A lysine on a helix of this HTH iclR-type domain-containing protein from Halobacteria sat in the middle of the binding site, with acidic neighbours on either side and loops from both chains of an antibody Fv around it. The structures and binding outcomes here were all computed, so they are plausible guesses rather than measurements.

Target: MRKSGSWMTIWDDRILEYIRKEDSGSPKQLAESGYVRVSKSHVSRRLRTLAEHGLLTHLGNGVYVITERGEAYLDGELDTGEAGSDASLEADSGNGDGNEG

Starting Fv: VH: EVQLVQSGAEVKKPGASVKVSCKASGYTSTKQRVHWVRQAPGQGLEWIGGILPLFGYAKYRQKFQGRVTMTADTSTSTVYMELSSLRSEDTAVYYCARFPGLSLDKNKGGLEDVWGQGTLVTVSS VL: DVQVTQSPSSLSASVGDRVTITCRSSQSLAFTSGIDSLSWYLHKPGKAPQLLIYEASNRASGVPDRFSGSGSGTDFTLTISSLQPEDFATYYCMQDKYTWRTFGQGTKVEIK

A model of the two together, with the target as the first chain:
């Protein structure tokens, strides 16, 4: 069961799931996908907020990828509402899934 | 029509490195991940990792972390996988592939995956 | 980490037989929308793997009607309703819910 902090909104899970499955995501891609049903500007704001909380990494040109912390959140292994949750789990070891750019 | 064409078979000694190429033809997107999968003789399919060619952003299965490097040259539509410190159990056919995306994604062209023809790497003393 | 286990590891069958292969995941493969991110592949020696089923139950383009997929969550089944000579091969399920992919260990379908 996922443990969502109060800063998260109802579409964040679908955004993260999309990006995990599609390997990357952008505001246009997500808004036009039909998997999330909110505007491009709303998606853009959520992508930035998710990245600020360490669940995504922005690669440039509006393209985002999921971090180890984002994957841990989706798996119910990270509580995004707890103090220190943004620093300790999987995000420090992105090499576990071969993350390099 | 998208095709992935891989470099030819290689014979290597233990401790060496191998670099396999995978060139795409008929495609224009460098934003989709190219994956690498191998099959050793008598064994199943094993995912190695994947790279987003446009950004050079790669992810590897933990088992291969430290021995595998994936790179891309977007000007030639080619990705590479290099595996170092080769051992006899690394003898396998290596495939590059693209996997299908979500069927609900309105932005998707075809839902088919695409595989390269495979590259046999033999590690023997 | 997600484990994906196939059953059986091998089977012997005759042309015309109904064949059932199962795939079990250690974690749910369902997205929030209900889509199950599991694929089935056919693999013959000397050939690249061929996609048969995506998202648990959808046949890939050009795949004959005798192939069907079912299941959800953690338990999935590939069924071949009437085995043909070209269907003797090794079959793999693959989870692609996560950034990493996991293949089952394979099911070899052999001539009886």
């Amino acid at each position: 069961m996922r443990k969502s902090g109060s800063w998260m909104t109802i579409w964040d899970d679908r955004i993260l799931e999309y990006i995990r499955k599609e390997d990357s995501g952008s505001p246009k891609q997500l808004a036009e996908s039909g998997y999330v049903r909110v505007s491009k500007s709303h998606v853009s704001r959520r992508l930035r907020t998710l990245a600020e909380h360490g669940l995504l990494t922005h690669l440039g040109n509006g393209v985002y990828v999921i971090t180890e912390r984002g994957e841990a959140y989706l798996d119910g292994e990270l509580d995004t509402g707890e103090a220190g949750s943004d620093a300790s789990l999987e995000a420090d070891s992105g090499n576990g899934d071969g993350n390099e750019g | 029509e998208v095709q992935l064409v891989q470099s030819g078979a290689e014979v290597k000694k233990p401790g060496a490195s191998v670099k396999v190429s995978c060139k795409a033809s008929g495609y224009t997107s460098t934003k989709q991940r190219v994956h690498w999968v191998r099959q050793a003789p008598g064994q199943g399919l094993e995912w190695i990792g994947g790279i987003l060619p446009l950004f050079g952003y790669a992810k590897y299965r933990q088992k291969f972390q430290g021995r595998v490097t994936m790179t891309a040259d977007t000007s030639t539509s080619t990705v590479y996988m290099e595996l170092s410190s080769l051992r006899s159990e690394d003898t396998a056919v290596y495939y590059c592939a693209r996997f299908p995306g979500l069927s609900l994604d309105k932005n998707k062209g075809g839902l088919e995956d695409v595989w390269g023809q495979g590259t046999l790497v033999t590690v023997s003393s | 980490d997600v484990q994906v286990t196939q059953s059986p590891s091998s089977l012997s069958a005759s042309v015309g037989d109904r064949v059932t292969i199962t795939c079990r995941s250690s974690q749910s493969l369902a997205f929030t929308s209900g889509i199950d991110s599991l694929s089935w592949y056919l693999h013959k020696p000397g050939k690249a793997p061929q996609l048969l089923i995506y998202e648990a139950s959808n046949r890939a383009s050009g795949v004959p009607d005798r192939f069907s997929g079912s299941g959800s969550g953690t338990d999935f089944t590939l069924t071949i309703s009437s085995l043909q000579p070209e269907d003797f091969a090794t079959y793999y399920c693959m989870q692609d819910k996560y950034t990493w992919r996991t293949f089952g260990q394979g099911t070899k379908v052999e001539i009886k």

Binder residues carry VH or VL and are numbered sequentially along each chain; unprefixed residues belong to the target. Each variant was built on and compared with the reference, the best design so far.

## VH D105Q, VL K97D

These swaps weakened predicted binding. VH D105 had hydrogen-bonded to the target's Y18, and VL K97 had sat near the positive R2 and R20. Both swaps removed a like-charge pairing, yet the variant could not be placed reliably, leaving the loss unexplained.

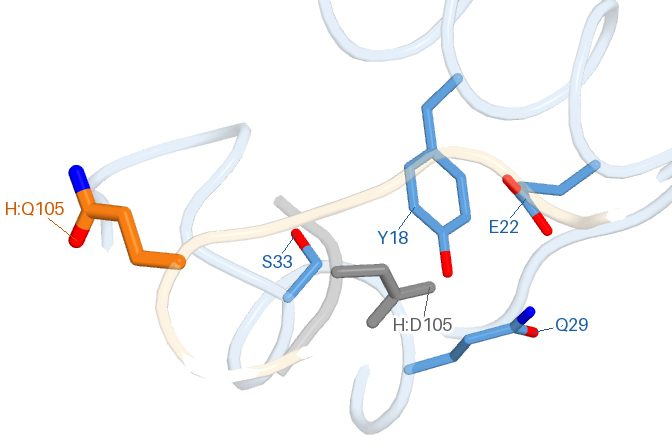
VH D105Q overlaid on the reference pose, with the old side chain gray, the new one orange, and target Y18, E22, Q29 and S33 blue. Only one of the repeated predictions is pictured each time, with dashes for its possible hydrogen bonds; the discussion ignores those that don't recur across predictions.

## VH R33K, VH D105N

This pair registered as making little difference to predicted affinity. VH K33 kept the salt bridge to D23, and VH N105 kept the hydrogen bond to Y18, which needs no charge.

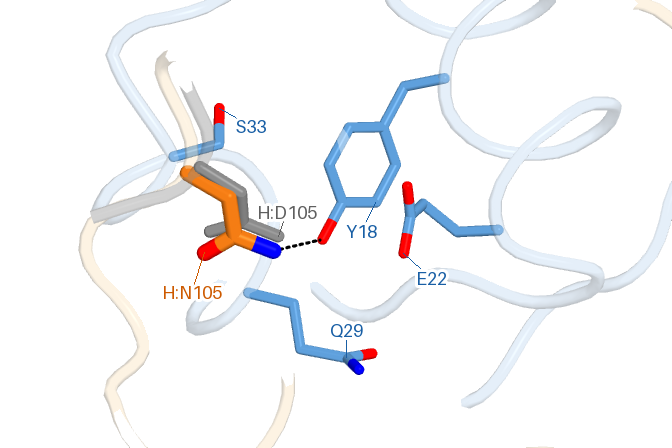
VH D105N beside target Y18, E22, Q29 and S33.

## VH D105T, VH K106P

Together these lowered modelled affinity. The original residues had held Y18 and the backbone of S33. A branched threonine next to a rigid proline may have distorted the loop, but no dependable structure emerged to show it.

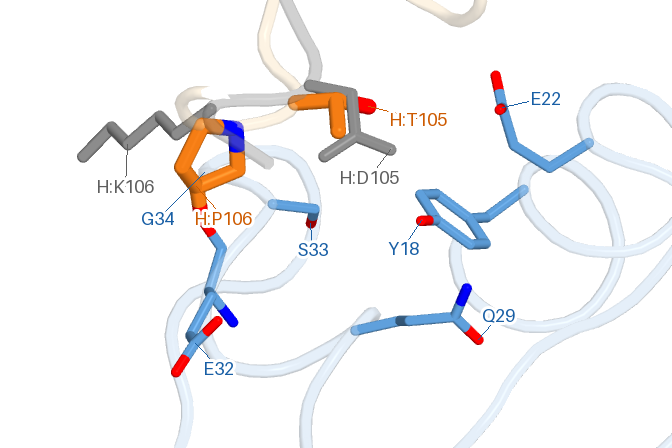
VH D105T and VH K106P near target Y18, E22, E32 and S33.

## VH L102E, VL D96E

This variant was predicted to bind far more loosely than the reference. VH L102 had rested against Y18, K21 and E22, while VL D96 formed a salt bridge with K21. The new pose was uncertain, though an acid beside E22 would plausibly be repelled.

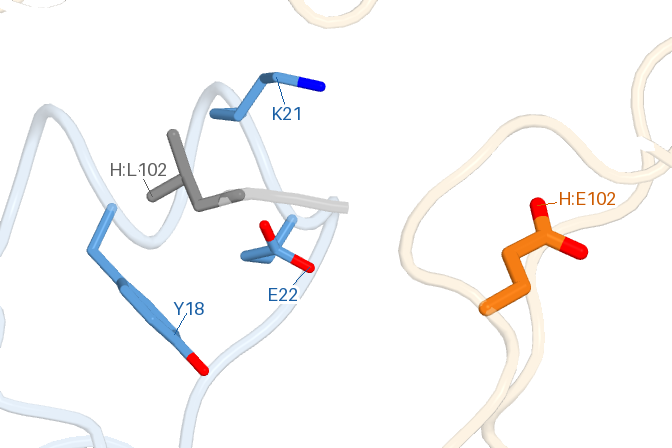
VH L102E overlaid on the reference pose, with target Y18, K21 and E22.

## VH D105S, VL R101K

The computed effect was to leave binding about as it was. VH S105 lost the Y18 hydrogen bond, and VL K101 exchanged a D23 salt bridge for a hydrogen bond to the K21 backbone. Neither lost contact seemed essential here.

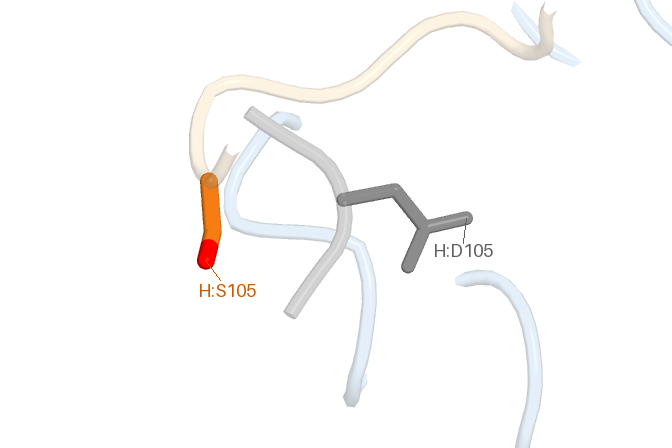
VH D105S, with the old binder overlaid on the new pose and no target residue close enough to draw.

## VH L104H, VH K106H

The histidines brought no clear change in predicted affinity. VH H104 reached G34 and Y35, where leucine had only grazed S33. VH H106 leaned on E32 but gave up the backbone bond to S33. With the salt bridge from VH K108 to E22 also gone, gains and losses may have cancelled.

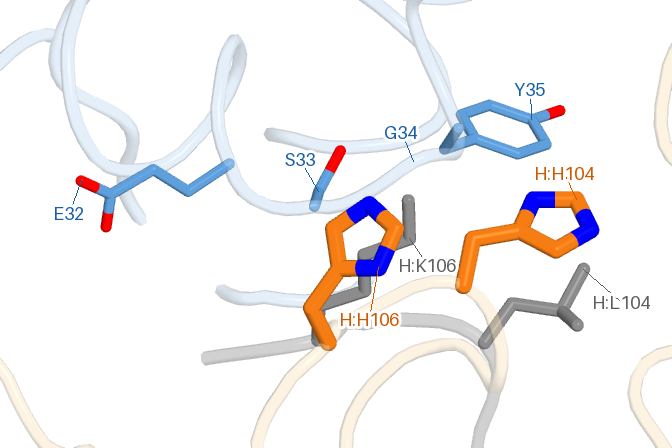
VH L104H and VH K106H along target E32, S33, G34 and Y35.

## VH R33S, VL K97Y

These swaps greatly strengthened predicted binding, and both entered the reference. VL Y97 replaced a positive charge near R2 and R20 with a ring that lay against R20 and hydrogen-bonded to R2. VH S33 traded the D23 salt bridge for a hydrogen bond, and VH H35 also bonded to D23, perhaps given room by the smaller serine. Either swap could have driven the gain.

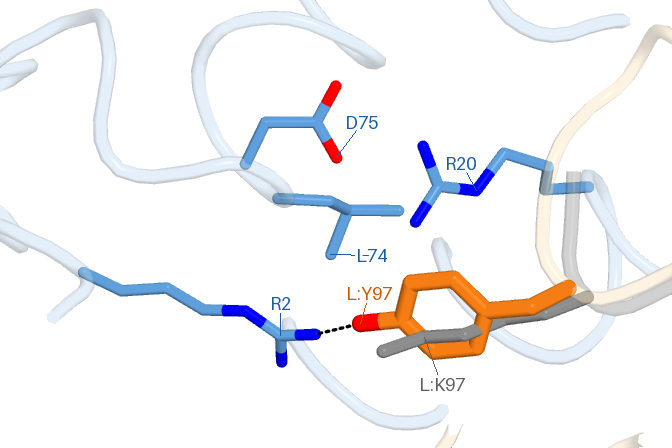
VL K97Y among target R2, R20, L74 and D75.

## VH L102K, VL F31Y

This binder was expected to be looser than the new reference. VH L102 had nestled among Y18, K21, E22 and Y35, whereas lysine only brushed K21. VL Y31 also lost phenylalanine's contact with Y35. Poorer packing against the target's tyrosines was a likely cause.

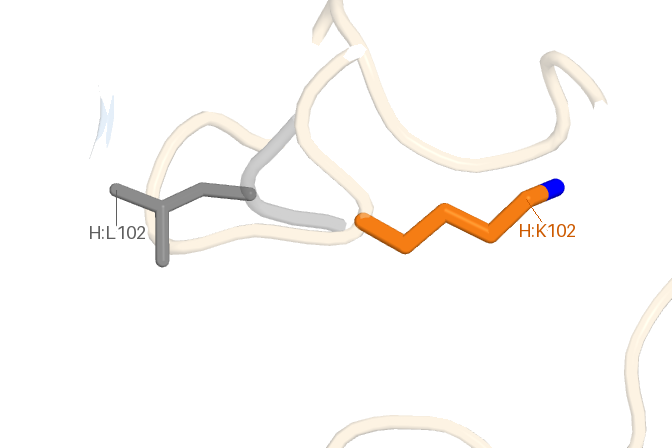
VH L102K, with the old binder overlaid on the new pose and no target residue within drawing range.

## VH L102F, VL F31L

What this pair did was tighten modelled binding, and it was carried forward. VH F102 kept leucine's partners, Y18, K21, E22 and Y35, while VL L31 stayed on E17 and Y35 but left K21. The contacts alone did not explain the gain; a broader ring may have filled the space between the tyrosines better.

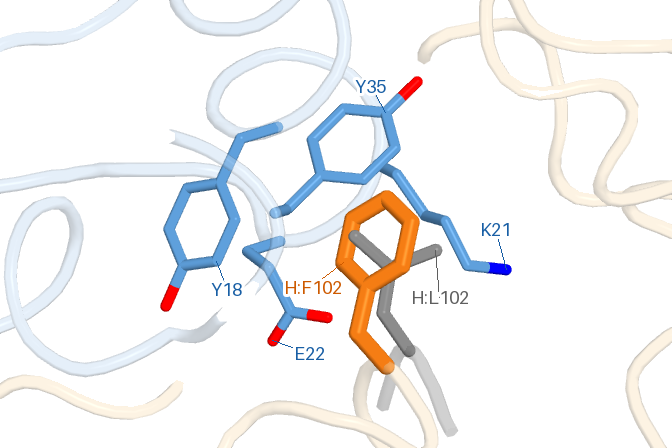
VH L102F among target Y18, K21, E22 and Y35.

## VH F102N, VL T99N

The prediction flagged a large affinity loss here. VH N102 retained only Y35 of the ring's partners and lost the backbone bond to E22. VL N99 still hydrogen-bonded to E71 and added contact with R20, so suspicion fell mainly on the small, polar VH replacement.

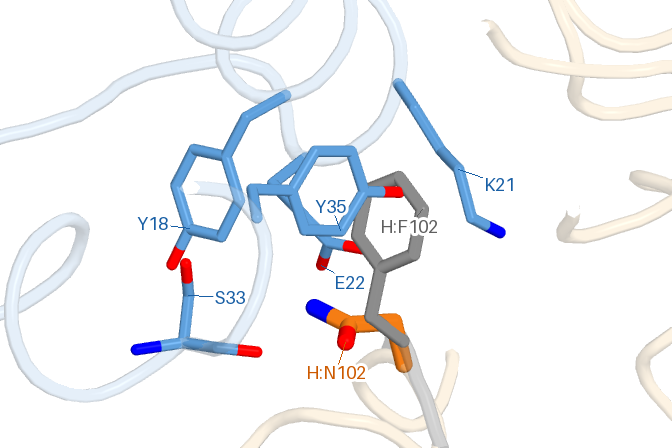
VH F102N with target Y18, K21, E22, S33 and Y35.

## VH F102L, VL R101K

These swaps reduced predicted affinity. VH L102 lost the ring's packing against E22. VL K101 only skimmed K21 and D23, where arginine had made a hydrogen bond and a salt bridge. That lysine had been tolerated earlier, but in a different background, so either swap could have mattered.

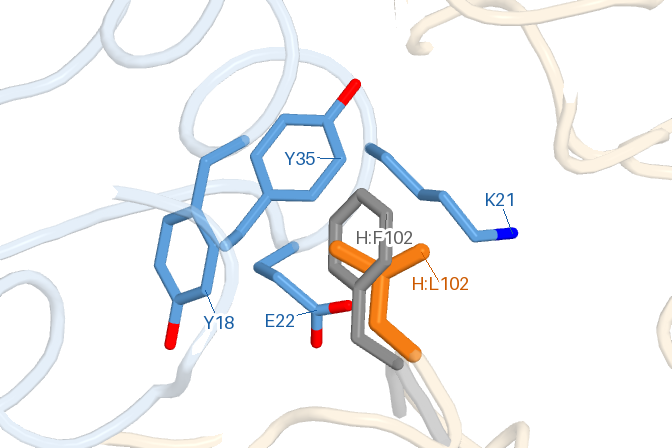
VH F102L beside target Y18, K21, E22 and Y35.

## VH F55Y, VH Y57F

This variant was modelled as a weaker binder than the reference. VH F57 preserved the contacts with L59 and V65, while VH Y55 kept L59 and V63 but lost G60. An added hydroxyl may have fitted poorly on these nonpolar strands.

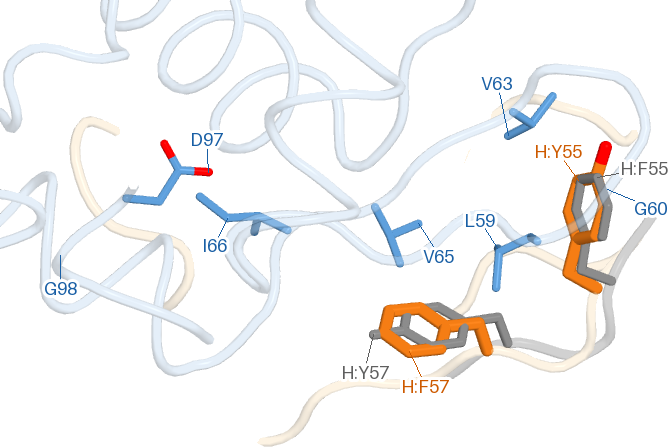
VH F55Y and VH Y57F over target L59, G60, V63 and V65.

## VH F55Y, VH K108R

The computed effect was again weaker binding. VH R108 maintained lysine's salt bridge with E22, and VH Y55 once more lost G60. The repetition pointed toward the tyrosine, although it was never tested alone.

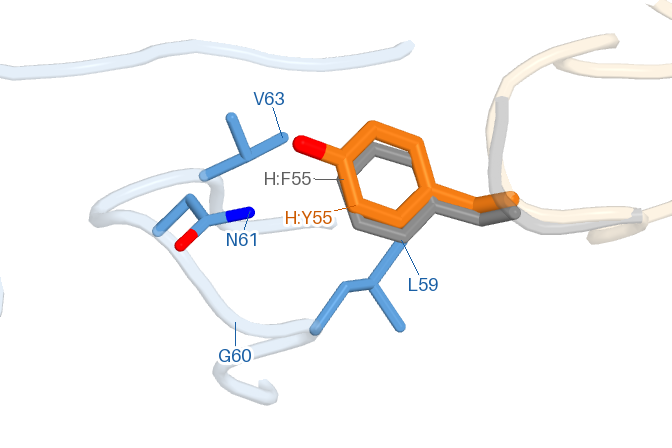
VH F55Y near target L59, G60, N61 and V63.

## VH K31V, VL S37L

This pair registered a predicted affinity gain and joined the reference. VL L37 pressed against K21, which serine had scarcely reached; lysine's long hydrocarbon stem can suit a nonpolar neighbour. VH V31 gave up contact with V63 and made a backbone hydrogen bond to S24. The VH P100 backbone also bonded to K21, so the credit could not be assigned to one swap.

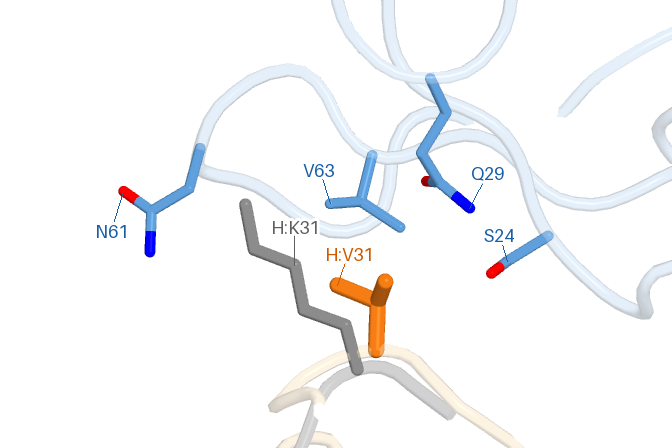
VH K31V with target S24, Q29, N61 and V63.

## VH L52Y, VL L31D

These swaps sharply weakened predicted binding. VH L52 had fitted against D23 and S24, and VL L31 against E17 and Y35. Crowding by tyrosine and repulsion between aspartate and E17 were both plausible, but there was no trustworthy pose to check.

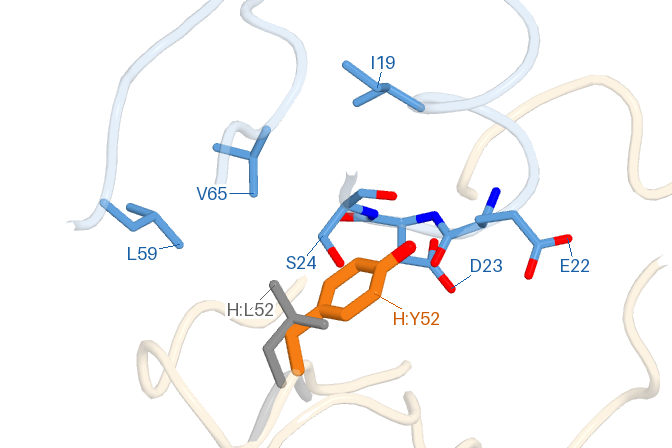
VH L52Y overlaid on the reference pose, near target D23, S24, L59 and V65.

## VH F55T, VL I35K

This binder was predicted to hold less tightly than the reference. VH T55 reached L59 but no longer G60 or V63, and VL K35 found no stable partner where isoleucine had touched Y35. Lost nonpolar contact at either site could explain the drop.

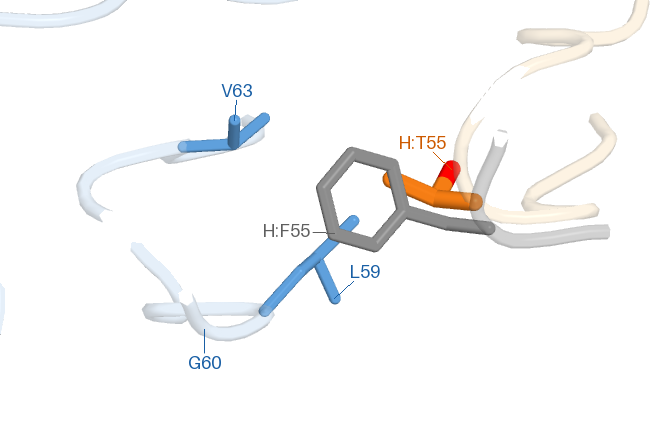
VH F55T over target L59, G60 and V63.

## VH L104G, VH K106P

These swaps left modelled binding roughly unchanged, and the reference stood. VH G104 lost leucine's contacts with G34 and Y35, while VH P106 grazed E32 in place of a lysine with no steady partner. This edge of the interface appeared forgiving.

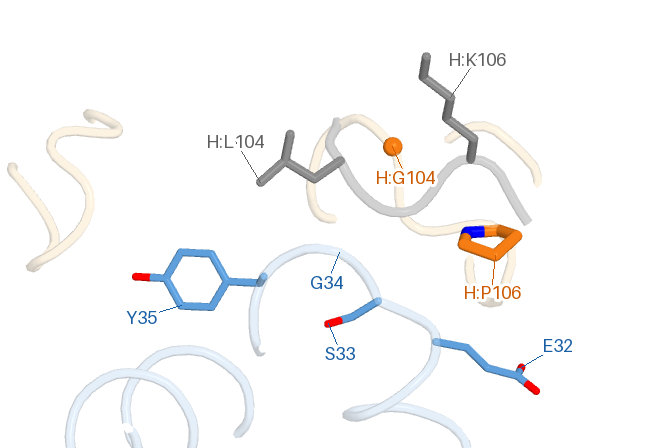
VH L104G and VH K106P along target E32, S33, G34 and Y35.

## What the predictions favored

The best design combined VH K31V, VH R33S and VH L102F with VL F31L, VL S37L and VL K97Y. It had a confidently modelled interface and was predicted to bind far better than the start.

Final Fv: VH: EVQLVQSGAEVKKPGASVKVSCKASGYTSTVQSVHWVRQAPGQGLEWIGGILPLFGYAKYRQKFQGRVTMTADTSTSTVYMELSSLRSEDTAVYYCARFPGFSLDKNKGGLEDVWGQGTLVTVSS VL: DVQVTQSPSSLSASVGDRVTITCRSSQSLALTSGIDLLSWYLHKPGKAPQLLIYEASNRASGVPDRFSGSGSGTDFTLTISSLQPEDFATYYCMQDYYTWRTFGQGTKVEIK

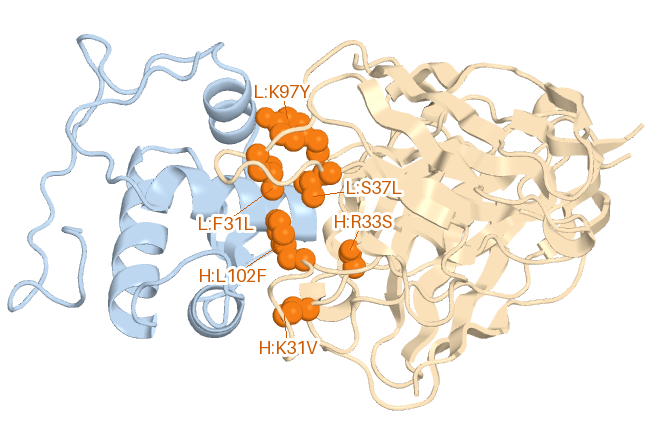
The final complex, with the target pale blue, the binder pale orange and side chains changed from the start as orange spheres.

Because swaps came in pairs, preferences at single positions remained inferences. At the centre, the predictions favored nonpolar cover over Y18, K21 and Y35: phenylalanine at VH 102 and aliphatic side chains at VL 31, VL 35 and VL 37, with VL D96 answering the charge of K21. On the strands, they favored a plain phenyl ring at VH 55, alongside VH Y57 and a compact VH L52.

Around the charged residues, they favored hydrogen bonding from VL Y97 to R2 and from VH S33 and VH H35 to D23. Salt bridges remained from VL R101 to D23 and from VH K59 to E71.

VH 104 and VH 106 tolerated several changes, while VH 105 gave mixed results. The predictions argued against charged or small polar residues at VH 102, tyrosine or threonine at VH 55, and the combination of extra bulk at VH 52 with an acid at VL 31.